# Fitting a nanobody to an Entamoeba RWD domain-containing protein

A protein surface that mixes greasy side chains with acids and amides poses an awkward problem: a binder must cover the nonpolar parts without leaving polar groups stranded. The site studied here, on an RWD domain-containing protein from Entamoeba, spread that mixture across helix, strand and loop.

Target sequence: MSVKKPRFAVLLEDCENGQHGNLTFVSYFLQNEDDTSLSNWNGEFLFKDGSSLSFTVKCPEQYPAEVPEVTFKKVPRCTSKIQFNRNTISPVCQICKDWLNIDYNKRNLDALFTLIHDNLK

Starting nanobody (VHH, 125 residues): QVQLQESGGGTVQPGGSLKLSCSAAPESTLRRMFVGWFRQAPGQEREFVAGINLRDGNTYYADSVKGRFTISRDNAMNAVYLQMNSVKAEDTAVYYCAAYSLVRVGGGYGIIPYWGQGTQVTVSS

Nothing was measured experimentally; all structures and binding effects were computed. Numbering runs sequentially along each chain. Every substitution was made in the nanobody, on the best design so far, called the baseline. The starting design had no reliable modelled position on the target.

## Trial 1: G107V and I112K

Both substitutions lay in CDR3, where neither original residue had assignable contacts. Predicted binding of the variant was on par with the baseline. V107 rested against target F29, while K112 found no lasting partner. The pair was not kept.

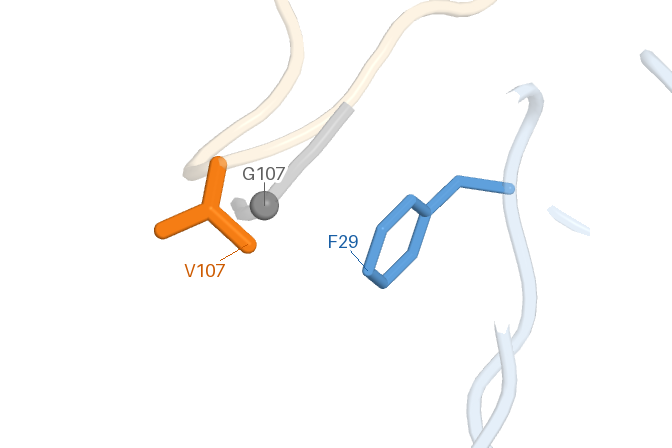
G107V is shown near target F29, with the old side chain gray, the new one orange and target residues blue. Only one of the repeated predictions is pictured each time, with dashes for its possible hydrogen bonds; the text follows the consensus of the predictions, so the two can differ.

## Trial 2: Y60F and G107D

These substitutions removed a hydroxyl in CDR2 and added an acid in CDR3, again at positions without defined partners. They seemed to leave modelled complex formation unaffected. The nanobody still had no dependable placement, and the starting design stayed.

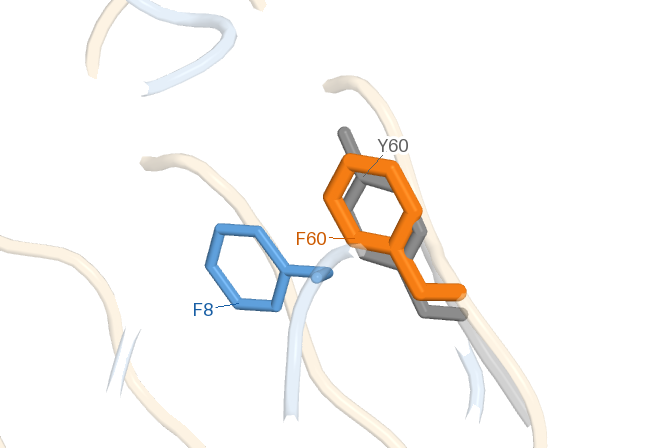
Y60F is shown with target F8.

## Trial 3: D56Q, Y100G and Y109L

An acid in CDR2 became an amide, and CDR3 lost two aromatic rings, none with established contacts. According to the model, binding decreased. The variant also lacked a credible pose, so contacts offered no explanation. It was discarded.

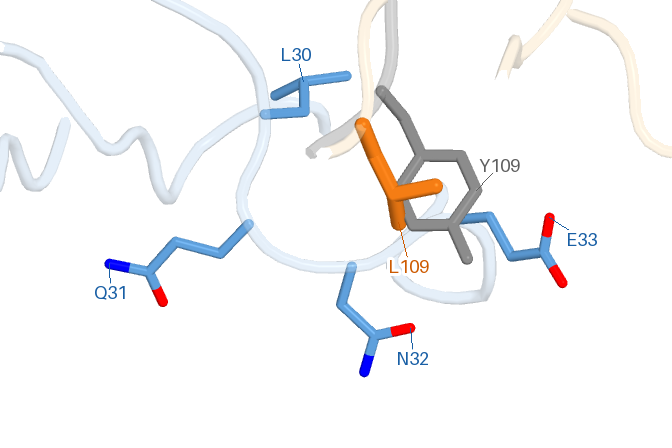
Y109L is shown with target L30, Q31, N32 and E33.

## Trial 4: G110A

This substitution added a methyl group to a CDR3 glycine with no known partner. Predicted binding went up, and the variant became the baseline. The nanobody now had a defined position, although A110 itself made no steady contact. Alanine allows fewer backbone conformations than glycine, so it may have steadied this glycine-rich loop.

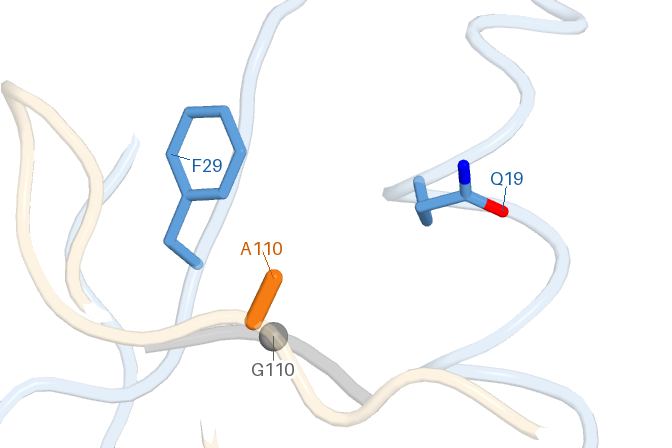
G110A is shown with target Q19 and F29.

## Trial 5: F34M, Y60G and I112V

F34 in CDR1 had packed against target F8, L12 and L38, Y60 against target F8, and I112 against target Q19. The calculation suggested far poorer binding with the three replacements, and no reliable pose remained. Thinning several packing contacts at once was a plausible cause, though no single substitution could be blamed. None was kept.

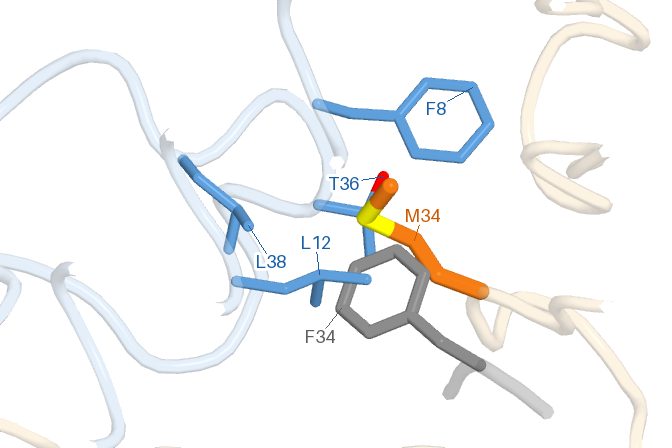
F34M is shown with target F8, L12, T36 and L38.

## Trial 6: F34G

Here F34 alone changed, removing the ring that lay against target F8, L12 and L38. This variant's predicted binding was far weaker than the baseline's, and its placement became uncertain. Glycine probably left a gap against that hydrophobic patch and may also have loosened the nanobody locally. F34 stayed.

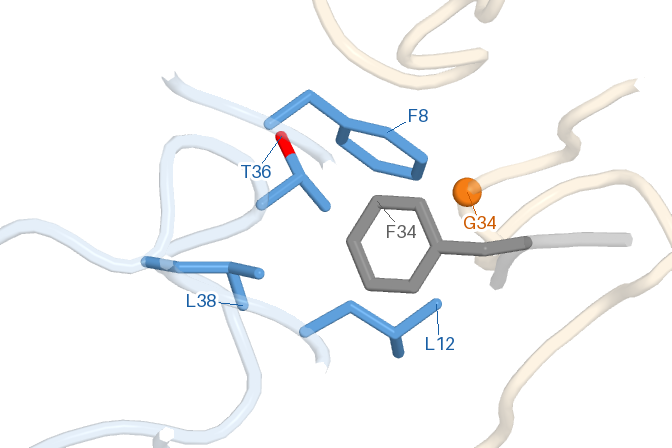
F34G is shown with target F8, L12, T36 and L38.

## Trial 7: G108Y

G108 in CDR3 had only grazed target F29, L30 and Q31. Relative to the baseline, tyrosine seemed to strongly disfavor complex formation in the model, and no convincing pose emerged. The ring may have been too bulky, or the loop may have needed a backbone shape that glycine adopts easily. G108 was retained.

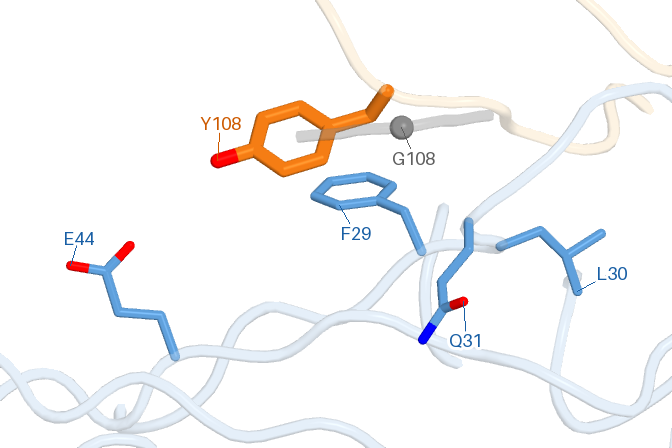
G108Y, laid onto the earlier design's pose, is shown with target F29, L30, Q31 and E44.

## Trial 8: Y100N

Y100 in CDR3 had leaned on target L12 and E16 and hydrogen-bonded to E16. According to the model, asparagine greatly decreased binding, leaving the complex without a defined arrangement. Asparagine can donate hydrogen bonds, but it presumably lacked the reach and broad face that let tyrosine serve both helix residues. Y100 stayed.

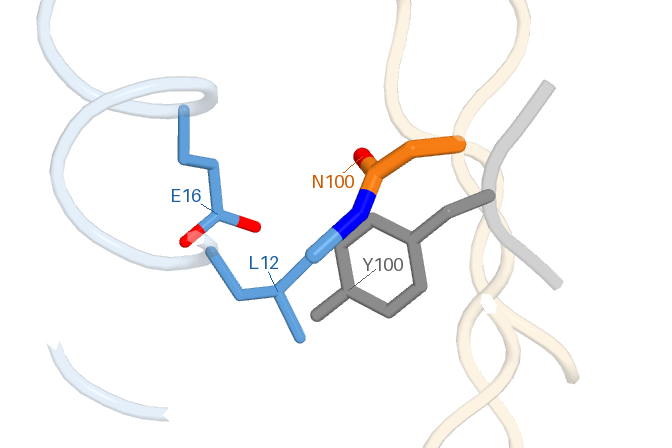
Y100N is shown with target L12 and E16.

## Trial 9: Y109G

Y109 in CDR3 had formed a backbone-to-backbone hydrogen bond with target L30 while packing along target Q31, N32 and E33. With glycine there, predicted binding fell sharply and the pose was lost. Glycine retains the atoms for that bond, so the missing ring or added flexibility probably mattered. The baseline stood.

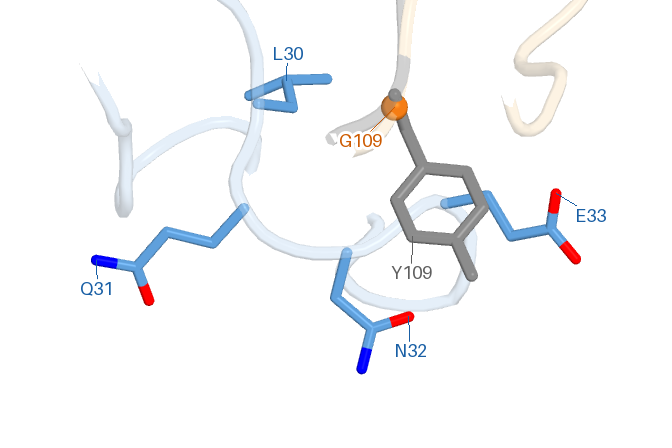
Y109G is shown with target L30, Q31, N32 and E33.

## Trial 10: F34I, N53V and L102M

F34 had contacted target F8, L12 and L38, N53 in CDR2 had just brushed target T36, and L102 in CDR3 had rested on target E33. The calculation suggested far better binding, and all three substitutions entered the baseline.

I34 kept target F8 and L38 but not L12. V53 packed on target F8 and T36, and M102 reached target L30 as well as E33, while binder M33 lost contact with T36. Wider nonpolar coverage may explain the gain, though the credit could not be divided. Position 34 evidently did not require a ring in this setting.

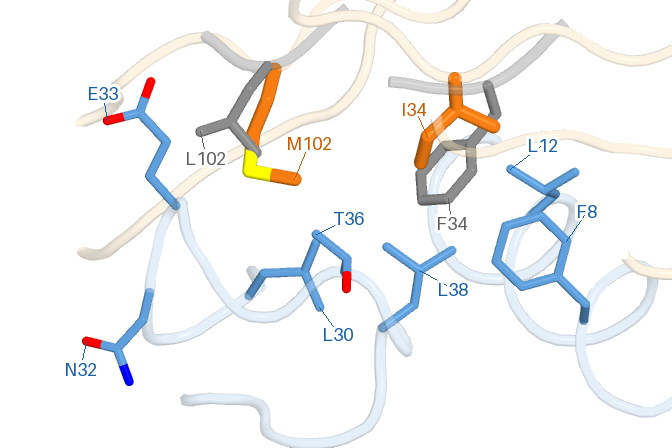
F34I and L102M are shown with target F8, L12, L30, N32, E33, T36 and L38.

## Trial 11: I111L

I111 in CDR3 had packed against target C15 and L30. The leucine variant's predicted binding was stronger than the baseline's, and it was carried forward. L111 kept C15 and exchanged L30 for target L38. Binder I112 gained packing on target Q19, whereas I34 lost L38 and D56 lost its hydrogen bond to target T36. Moving the branch point one carbon outward probably fitted this hydrophobic spot better.

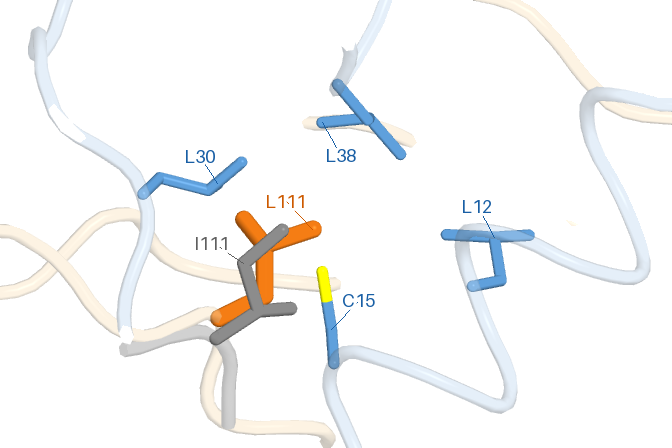
I111L is shown with target L12, C15, L30 and L38.

## Trial 12: V105A

V105 in CDR3 had rested against target F29. Trimming it to alanine seemed to leave modelled complex formation unaffected. A105 still touched F29, suggesting that a single methyl group sufficed. The baseline kept valine.

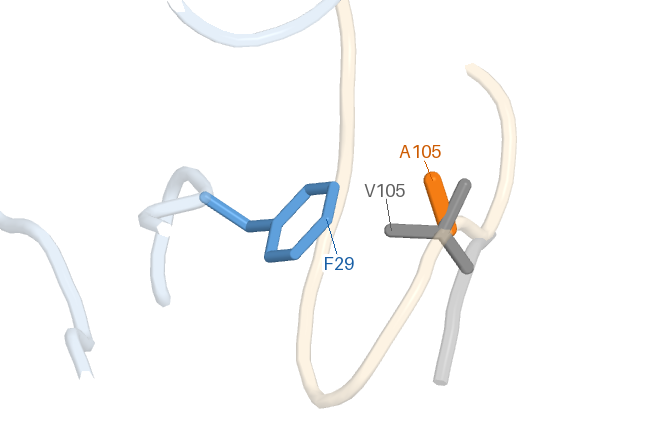
V105A is shown with target F29.

## Trial 13: Y60H and G106P

Y60 had packed on target F8, while G106 in CDR3 had no persistent partner. According to the model, the pair increased binding, and both were adopted. H60 kept a ring against F8, and P106 lightly touched target F29. Binder D56 regained its hydrogen bond to target T36, and A110 now packed on F29. Proline may have stiffened the loop usefully, but its effect was not separated from histidine's.

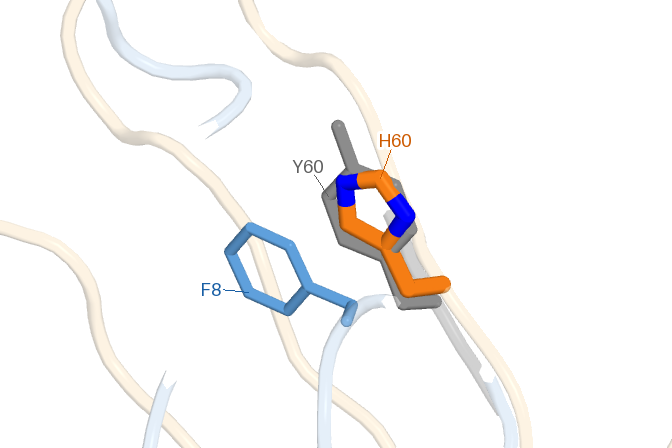
Y60H is shown with target F8.

## Trial 14: R32K and Y109D

R32 in CDR1 had formed a salt bridge with target E33, and Y109 had bonded to the target L30 backbone while covering Q31, N32 and E33. With both substitutions, predicted binding dropped steeply, and neither was kept.

K32 made no steady contact, and binder G107 lost its backbone hydrogen bond to target N42. D109 kept the L30 bond, packed on E33 and hydrogen-bonded to its backbone, but brought one negative charge close to another. Repulsion and lost ring packing were likely contributors, although the lysine's share was unresolved.

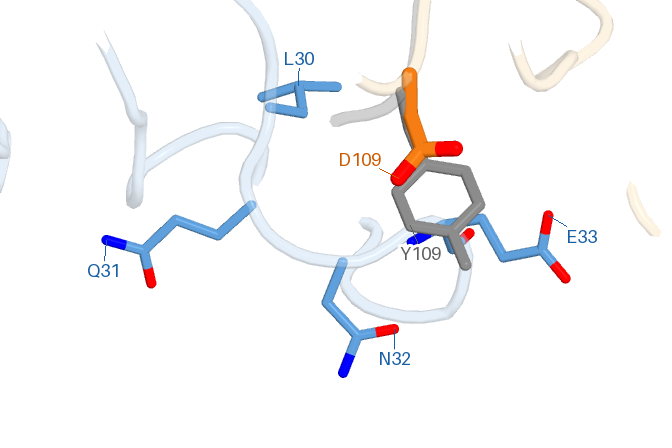
Y109D is shown with target L30, Q31, N32 and E33.

## Trial 15: V105I, G108L and L111I

V105 had packed on target F29, G108 had skimmed target F29, L30 and N42, and L111 had contacted target C15 and L38. The calculation suggested far poorer binding, so the baseline stayed.

L108 packed on F29, but I105 had no steady partner and I111 shifted back to C15 and L30. Binder G107 lost its bond to N42, and A110 left F29. Extra bulk may have displaced the loop, and reversing the helpful I111L probably added to the cost.

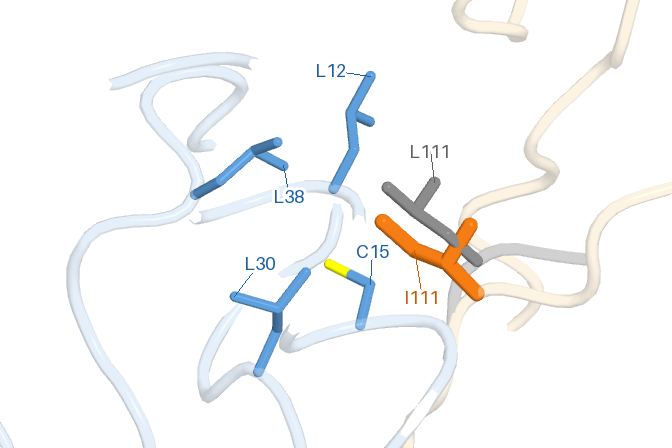
L111I is shown with target L12, C15, L30 and L38.

## Trial 16: Y109Q

Glutamine replaced the tyrosine that lay along target Q31, N32 and E33 and bonded to the L30 backbone. This variant's predicted binding was weaker than the baseline's. Q109 preserved the bond and packed on L30, N32 and E33, but not Q31, while binder D56 lost its bond to target T36. A flexible amide apparently covered this stretch less well than a flat ring. Y109 stayed.

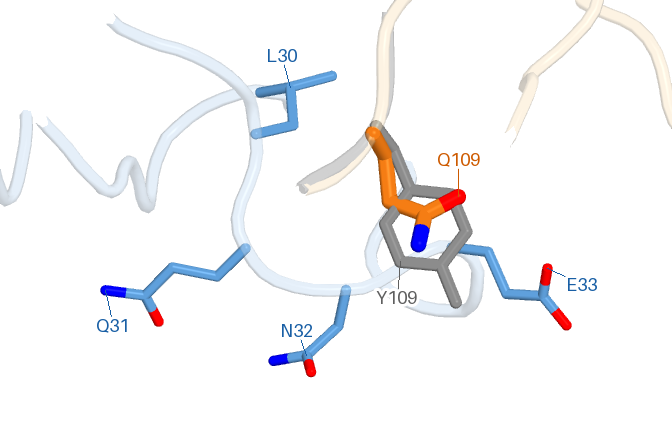
Y109Q is shown with target L30, Q31, N32 and E33.

## Trial 17: R32M

Methionine removed the charge that R32 had paired with target E33. Modelled complex formation seemed essentially unaffected, and R32 was retained. M32 found no stable partner, D56 lost its bond to target T36, and Y100 lost its packing on target E16. The salt bridge therefore appeared dispensable, which pointed toward Y109D as the likelier problem in trial 14.

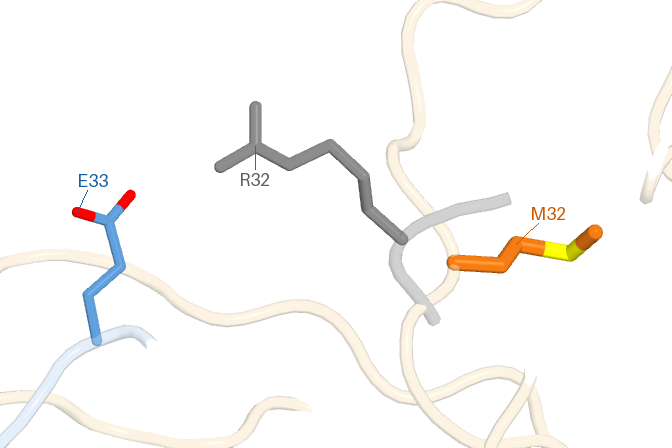
R32M is shown with target E33.

## Trial 18: Y109L

Leucine took the place of Y109, with its backbone bond to target L30 and packing on Q31, N32 and E33. According to the model, binding decreased, and the substitution was dropped.

L109 kept the bond and touched L30, N32 and E33, again missing Q31. Binder D56 and G107 lost their bonds to target T36 and N42, and A110 left target F29. Hydrophobicity alone apparently could not replace tyrosine's shape.

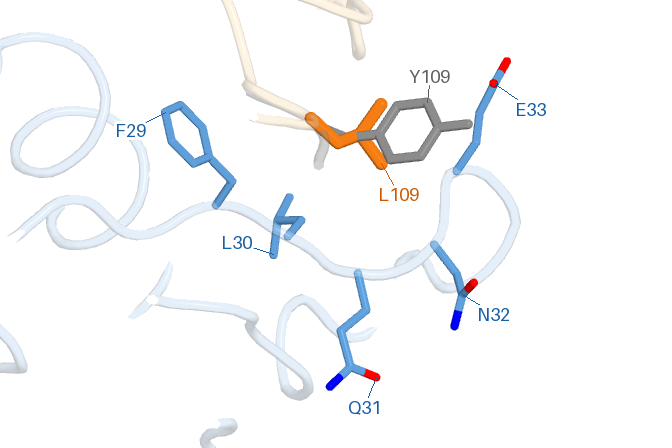
Y109L is shown with target F29, L30, Q31, N32 and E33.

## What this target wants from a binder

The best design came from trial 13 and carried F34I, N53V, Y60H, L102M, G106P, G110A and I111L. Its interface was confidently modelled, and its predicted binding was far better than the start's.

Final sequence: QVQLQESGGGTVQPGGSLKLSCSAAPESTLRRMIVGWFRQAPGQEREFVAGIVLRDGNTHYADSVKGRFTISRDNAMNAVYLQMNSVKAEDTAVYYCAAYSMVRVPGGYALIPYWGQGTQVTVSS

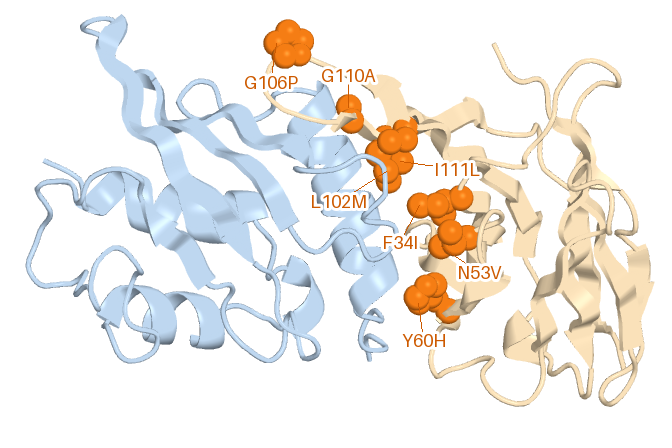
The whole final complex is shown with the target pale blue, the binder pale orange and side chains that differ from the start as orange spheres.

The predictions favored hydrophobic coverage of target F8 and its surroundings. Binder I34, V53, H60 and framework F48 all met F8, with F48 also covering target P6, A9 and L12. Leucine was preferred to isoleucine at binder position 111, against target C15 and L38, and M102 spanned target L30 and E33.

They also favored two tyrosines: Y100 for packing and hydrogen bonding at target L12 and E16, and Y109 for covering target Q31 to E33 while bonding to the L30 backbone. Nearby, the favored loop had alanine at 110, proline at 106 (tested only with H60) and glycine at 108.

The models argued against stripping the side chain from position 34, replacing either tyrosine with the smaller residues tried, adding bulk at 108 and, less certainly, placing an acid beside target E33. Position 105 tolerated alanine, and the R32 salt bridge added little to predicted binding.